# Side-chain replacements in a minibinder against a bacterial glycoside hydrolase

Our target was a bacterial glycoside hydrolase, possibly just one domain of it.

Target sequence: MVKQENNKMKSRGKSVDKKREKAPEKTVEFTYTAPDAKKVFLAGEFNSWDTRSVPMKKDKKGVWKIKIKLTPGRYEYKFFADDVWVESLPGAEFSYNPFGSQNFIHWVK

Starting binder: GLEEYVELIEALAEERVAELKEKARREGFADDEENNKIVENYFEQAVGGAAFVYRRNPKMSEEERLRRFRAGLDAAEEMALRKLEERRRAAQ

Structure prediction before any mutation:
């Protein structure tokens, strides 16, 4: 099935002309389990740490999710839940930031 | 306690944010909503970090907390300006 190829050829003003040669973007999913949270945002290097521009959506199991497109590389991020930075993600890789806390690390291969 | 400390560091950060926005304007960075948000975002991280340090280190003296926080403000300023410069170069 060549739907992607035909989709590009049929775009009459939609902007999907991103055949950049360097490193194509990949769809990356971030998740955070917080059934009792009322709002969760993803913040990180990719959105200049904006706590409002990337809202996540909670599923029926209490898992917040968002898909964004990122090129391959190393990205530091944190979740902002109910107006407070999330400081613990068990098992996640992290680095110390200059503010005395931790940023979590996501690798896009 | 923590609430009084947070009020103090928020006030200090707000003063530094205002100063940095003025400095950025004098240095020719666009005075737009996105640049202002970038500055605010890095300083919000500095405040959040200082509050976290307070909770994790209950015996740290106020003098030491403030010294670390001011270093965090300096880092926030540096990171914000670096990001503003990246945006300016990308717009050229």
């Amino acid at each position: 099935m060549v739907k992607q190829e035909n989709n590009k050829m049929k775009s009459r003003g939609k902007s999907v002309d991103k055949k950049r040669e360097k490193a194509p973007e990949k769809t990356v999913e971030f998740t955070y389990t917080a059934p009792d949270a009322k709002k969760v945002f993803l913040a990180g290097e990719f959105n200049s740490w904006d706590t409002r521009s990337v809202p996540m959506k909670k599923d029926k199991k209490g898992v917040w999710k968002i898909k964004i497109k990122l090129t391959p590389g190393r990205y530091e991020y944190k979740f902002f839940a109910d107006d407070v930075w999330v400081e613990s993600l068990p098992g996640a890789e992290f680095s110390y930031n200059p503010f005395g806390s931790q940023n979590f690390i996501h690798w896009v291969k | 306690g923590l609430e009084e400390y947070v009020e103090l560091i928020e006030a200090l950060a707000e003063e530094r944010v205002a100063e940095l926005k003025e400095k950025a304007r004098r240095e020719g960075f666009a005075d737009d909503e996105e640049n202002n948000k970038i500055v605010e975002n890095y300083f919000e991280q500095a405040v959040g970090g200082a509050a976290f340090v307070y909770r994790r280190n209950p015996k740290m003296s106020e003098e030491e907390r403030l010294r670390r926080f001011r270093a965090g403000l300096d880092a926030a300023e540096e990171m914000a300006l670096r990001k503003l410069e990246e945006r300016r170069r990308a717009a050229q």

Every structure and binding change here was predicted by computation, not observed in an experiment.

## 1. Alanine 46 to leucine

We begin in the binder's second helix, where Ala46 rested against the target's Phe99. The predicted call for leucine was that binding fell far below that of the reference, meaning the best design so far.

The mutant had no reliable docked position. Leucine probably needed more room than this spot beside the ring allowed.

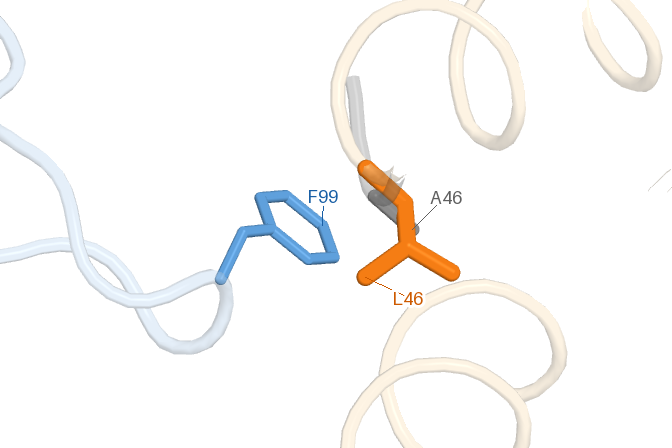
Alanine 46 to leucine on the reference pose near target Phe99, with the old side chain gray, the new one orange and target residues blue. Each close-up shows one of several predicted models, with close polar atoms joined by dashes; some don't hold up in repeat predictions, and the text doesn't count them.

## 2. Lysine 83 to glutamate

Lys83, in the binder's third helix, only grazed the target's Ser48. With glutamate in place, the binder was predicted to underperform the reference badly.

No convincing complex emerged. So faint a contact hardly explains that, though the reversed charge may have been repelled by the target's nearby Glu45.

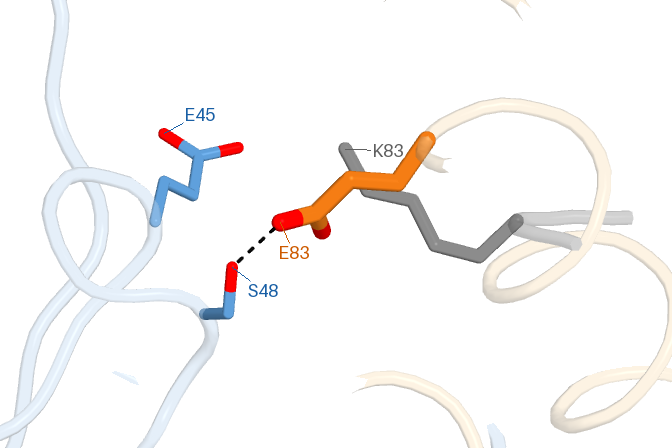
Lysine 83 to glutamate, with target Glu45 and Ser48.

## 3. Phenylalanine 52 to histidine

Back in helix 2, Phe52 lay against the target's Glu87 and Ser101. For histidine, the computed verdict was improved binding, and this mutant became the reference.

His52 kept both partners. They are polar, so a smaller ring that carries nitrogens plausibly suited them better than a purely hydrocarbon one.

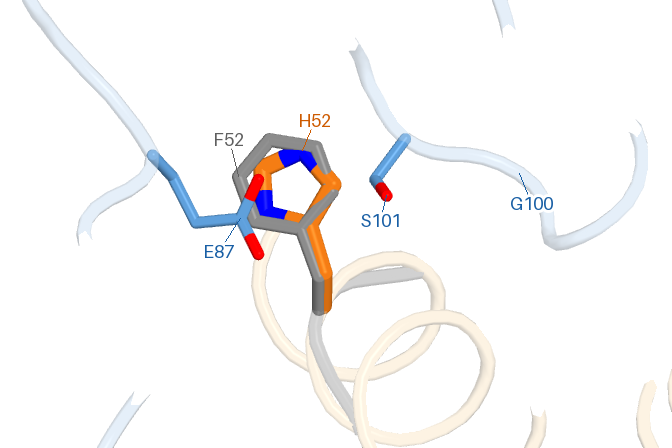
Phenylalanine 52 to histidine, the old binder overlaid on the new pose, with target Glu87, Gly100 and Ser101.

## 4. Alanine 46 to proline

We return to Ala46, beside the target's Phe99. If proline went here, the prediction ran, the binder would bind far worse.

Pro46 still touched Phe99, but the binder moved. Its Tyr42 reached target Ser48 and its Gln45 hydrogen-bonded to Asn103, while its Gln45 and Ala76 lost Phe99 and its His52 lost Ser101. Proline probably distorted the helix, at a spot that seemed to need a small, helix-friendly residue.

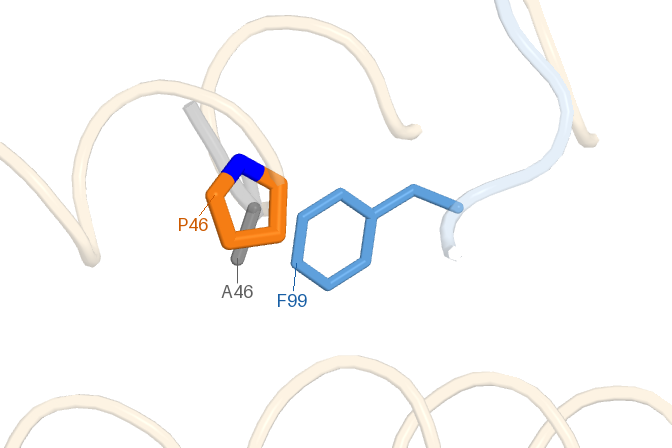
Alanine 46 to proline, with target Phe99.

## 5. Arginine 82 to glutamine

Arg82, in helix 3, had no lasting contact with the target. The glutamine mutant's modelled binding was about on par with that of the reference, which we kept.

Gln82 found no partner either, so this charge apparently mattered little.

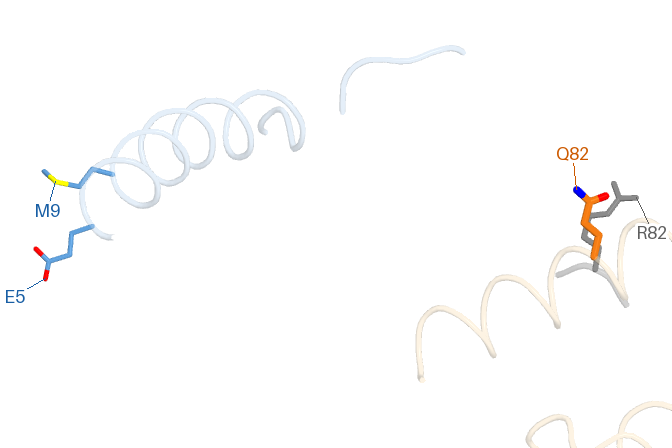
Arginine 82 to glutamine, with target Glu5 and Met9.

## 6. Glutamine 45 to tryptophan

Gln45, in helix 2, nestled against the target's Trp49 and Phe99. The predicted call for tryptophan was that binding went sharply down.

Yet Trp45 kept both partners and added target Trp85, Asn97 and Asn103, while the binder's Asn41 gained a hydrogen bond to Arg52. Those gains do not explain the result. Perhaps the rigid double ring was too bulky to settle comfortably among the target's own rings.

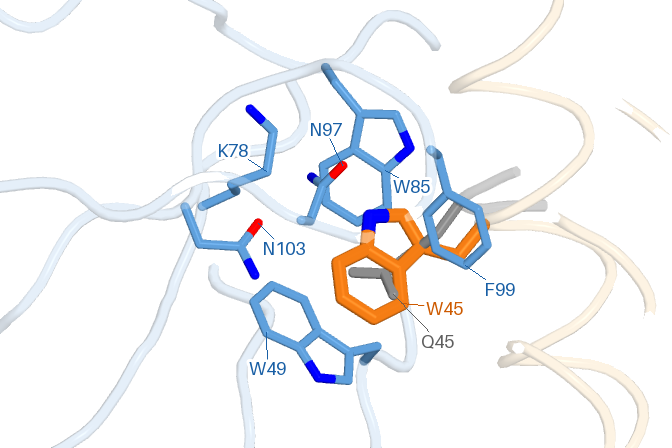
Glutamine 45 to tryptophan, with target Trp49, Lys78, Trp85, Asn97, Phe99 and Asn103.

## 7. Lysine 37 to proline

Earlier in helix 2, Lys37 formed a salt bridge with the target's Asp50. With proline in place, the binder underperformed the reference in the prediction.

Pro37 had no steady partner. The bridge was gone, but proline also lacks the backbone hydrogen that helices use, and the cost may well have come from disturbing the helix.

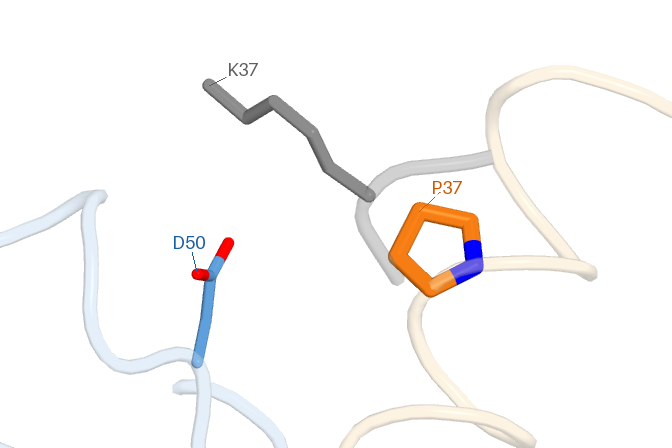
Lysine 37 to proline, with target Asp50.

## 8. Tyrosine 42 to alanine

Tyr42, also in helix 2, leaned on the target's Trp49. For alanine, the computed verdict was greatly weakened binding.

The binder no longer docked with any certainty. A methyl group cannot cover a tryptophan as an aromatic ring can, so this pairing was probably an anchor.

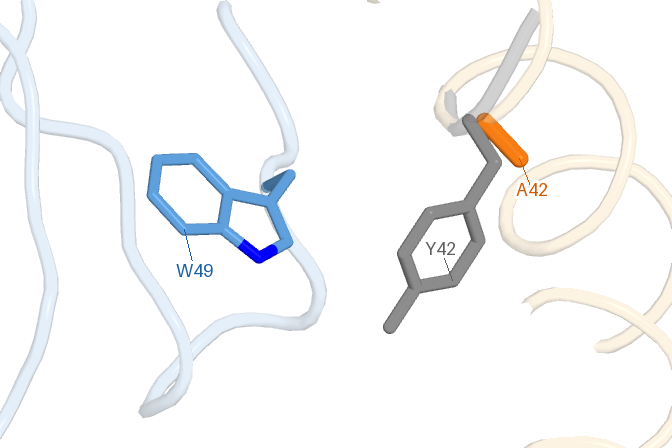
Tyrosine 42 to alanine on the reference pose, with target Trp49.

## 9. Arginine 89 to phenylalanine

Arg89, near the end of helix 3, did not consistently touch the target. Given phenylalanine here, the binder was expected to bind about equally well, and the reference stood.

Phe89 was just as unengaged. A hydrophobic ring presumably offers little without a surface to settle on.

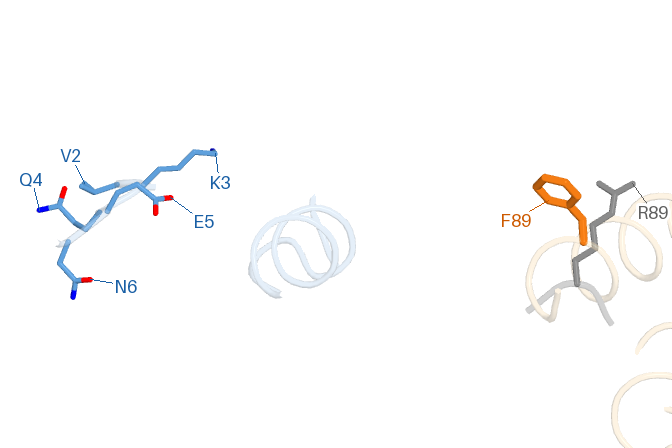
Arginine 89 to phenylalanine, with target Val2, Lys3, Gln4, Glu5 and Asn6.

## 10. Glutamate 44 to valine

Glu44, in helix 2, just brushed the target's Thr51 and Trp85. The valine mutant's modelled binding was stronger than that of the reference, so we carried it forward, along with His52.

The binder repositioned, and Val44 sat against Trp85. A compact hydrocarbon likely made a better neighbour for that ring than a carboxylate, which prefers water.

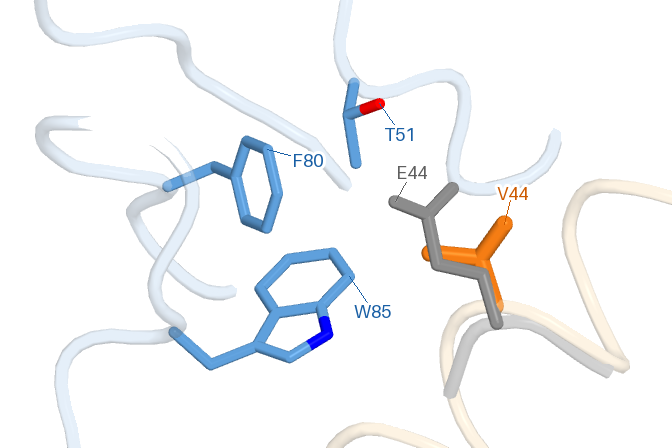
Glutamate 44 to valine, with target Thr51, Phe80 and Trp85.

## 11. Glycine 72 to asparagine

Gly72, in helix 3, skimmed the target's Pro98 and Phe99. The predicted call for asparagine was that binding stayed essentially flat, so glycine remained.

In a shifted pose, Asn72 pressed against Phe99 and hydrogen-bonded to its backbone. Why did that not help? The contacts don't say, but removing water from an amide can cost as much as its new bond returns.

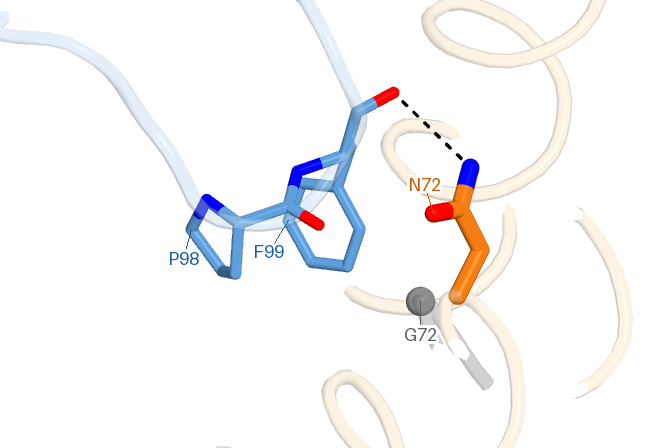
Glycine 72 to asparagine, with target Pro98 and Phe99.

## 12. Asparagine 41 to tyrosine

Asn41, in helix 2, hydrogen-bonded to the backbone of the target's Ser48 and fitted against Trp49 and Asp50. With tyrosine in place, the binder was predicted to trail the reference by a wide margin.

No dependable binding arrangement appeared. The long ring probably could not reproduce asparagine's close fit to this target loop.

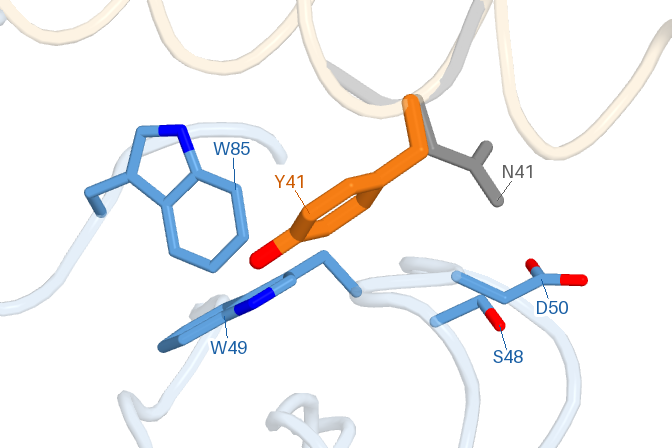
Asparagine 41 to tyrosine on the reference pose, with target Ser48, Trp49, Asp50 and Trp85.

## 13. Lysine 37 to serine

Here again is Lys37, paired with the target's Asp50. For serine, the computed verdict was roughly unchanged binding, and we kept lysine.

The binder shifted, and Ser37 made only glancing contact with target Arg52. The salt bridge therefore seemed dispensable, which suggests that proline's trouble lay in the backbone.

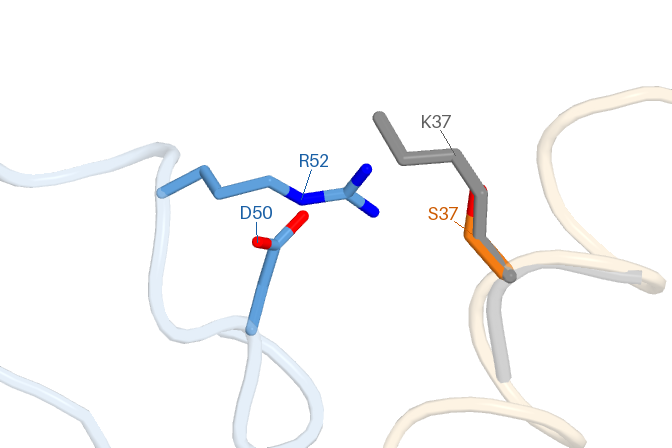
Lysine 37 to serine, with target Asp50 and Arg52.

## 14. Asparagine 41 to glutamine

Asn41, you will recall, touched the target's Trp49 and Asp50 and bonded to the Ser48 backbone. If glutamine took its place, the prediction was, binding would be far worse.

The complex became poorly defined. Glutamine offers the same amide one carbon farther out, so, taken with tyrosine, this suggested that the site demanded asparagine's short reach.

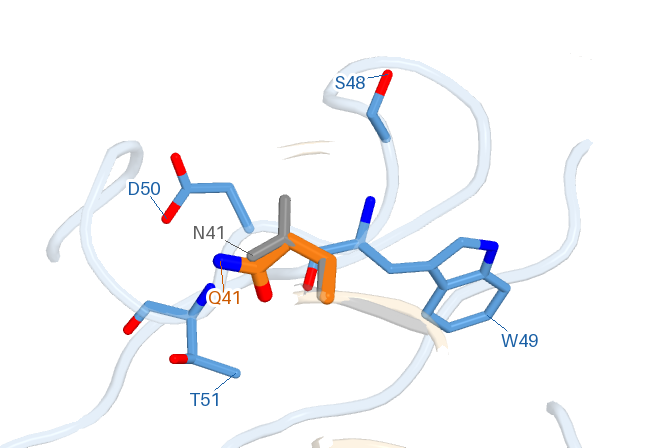
Asparagine 41 to glutamine on the reference pose, with target Ser48, Trp49, Asp50 and Thr51.

## 15. Glycine 49 to tyrosine

Gly49, in helix 2, lightly touched the target's Phe99 and Ser101. The tyrosine mutant's modelled binding was much weaker than that of the reference.

It found no credible placement on the target. Having no side chain probably let the helix lie close here, and a large ring would have forced the surfaces apart.

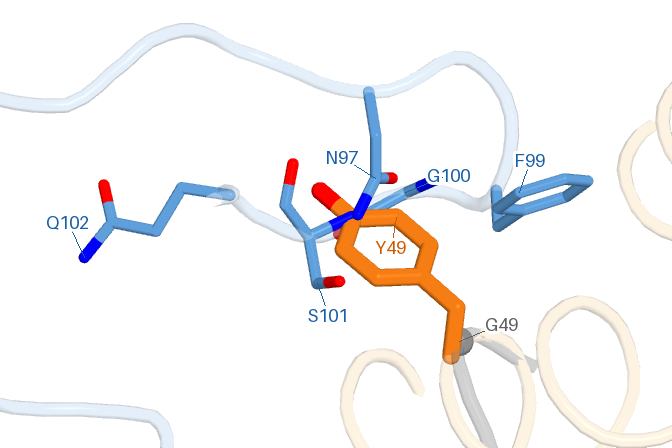
Glycine 49 to tyrosine on the reference pose, with target Asn97, Phe99, Gly100, Ser101 and Gln102.

## 16. Methionine 79 to arginine

From helix 3, Met79 lay on the target's Phe99. The predicted call for arginine was that binding dropped steeply.

The pose changed, and Arg79 met target Pro98 instead. We can infer that methionine's flexible, nonpolar chain covered Phe99 in a way that a charged side chain could not.

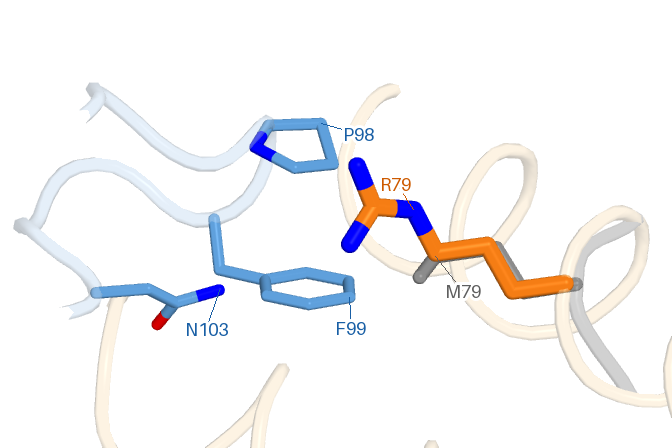
Methionine 79 to arginine, with target Pro98, Phe99 and Asn103.

## 17. Histidine 52 to asparagine

His52, in helix 2, rested on the target's Glu87 and Ser101. With asparagine in place, the binder was expected to fall well short of the reference.

The binder slid. Asn52 kept Glu87, lost Ser101 and hydrogen-bonded to the target's Trp85 backbone. The binder's Glu34 bonded to Ser48, and its Arg56 gained a salt bridge to Glu87 and a bond to the Gly100 backbone, but its Val53 left Gly100. Polarity alone seemed insufficient: histidine probably suited position 52 by being both polar and a ring.

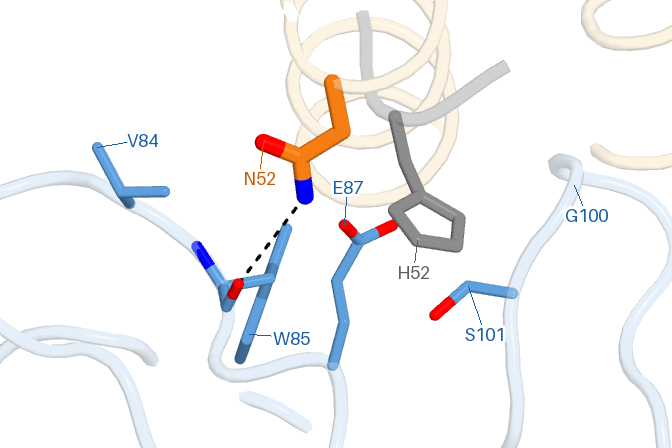
Histidine 52 to asparagine, with target Val84, Trp85, Glu87, Gly100 and Ser101.

## 18. Glutamine 45 to leucine

In the current reference, Gln45 sat among the target's Trp49, Trp85 and Phe99. For leucine, the computed verdict was improved binding, and this mutant became the reference.

The pose adjusted, and Leu45 touched the same rings. It likely gave this aromatic cluster a nonpolar partner of roughly glutamine's size, without tryptophan's bulk.

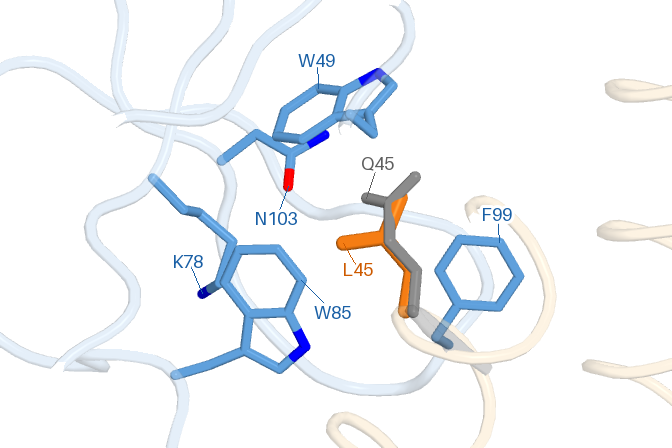
Glutamine 45 to leucine, with target Trp49, Lys78, Trp85, Phe99 and Asn103.

## 19. Glycine 48 to valine

Gly48, in helix 2, made only slight contact with the target's Trp85 and Glu87. Given valine here, the binder was predicted to bind far worse.

Val48 settled against Trp85, but the binder's Val44 lost its hold on that ring. The added branch seemingly got in the way of a more useful contact one turn away.

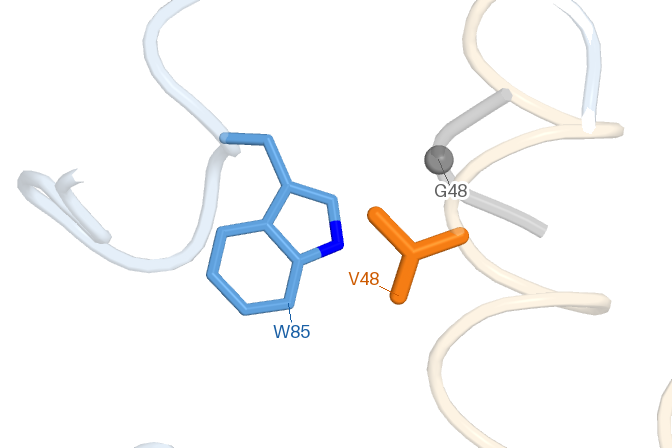
Glycine 48 to valine, with target Trp85.

## The resulting design

The best design overall was mutant 18, carrying phenylalanine 52 to histidine, glutamate 44 to valine and glutamine 45 to leucine. Its predicted binding was far better than the starting binder's, with a confidently modelled interface.

Final binder: GLEEYVELIEALAEERVAELKEKARREGFADDEENNKIVENYFVLAVGGAAHVYRRNPKMSEEERLRRFRAGLDAAEEMALRKLEERRRAAQ

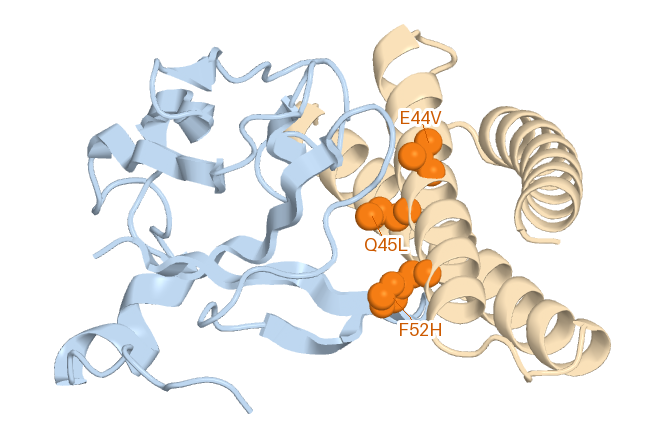
The whole final complex, with the target pale blue, the binder pale orange and the side chains that differ from the start as orange spheres.

## What this target wants from a binder

The predictions favored covering the target's Trp49, Trp85 and Phe99 with well-fitted, largely nonpolar side chains. On the binder, that meant the Tyr42 ring against Trp49, compact Val44 against Trp85, medium-sized Leu45 among all three, and Met79 on Phe99. Beside the polar parts of the target, they favored short Asn41 at the Ser48 backbone and the His52 ring at Glu87 and Ser101.

They also favored keeping binder positions 46, 48 and 49 small, and avoiding proline in helix 2, tryptophan at 45, longer side chains at 41, arginine at 79 and glutamate at 83. Positions 37, 72, 82 and 89 each tolerated a replacement without gain. Throughout, the right size and chemistry appeared to matter more than simply adding contacts.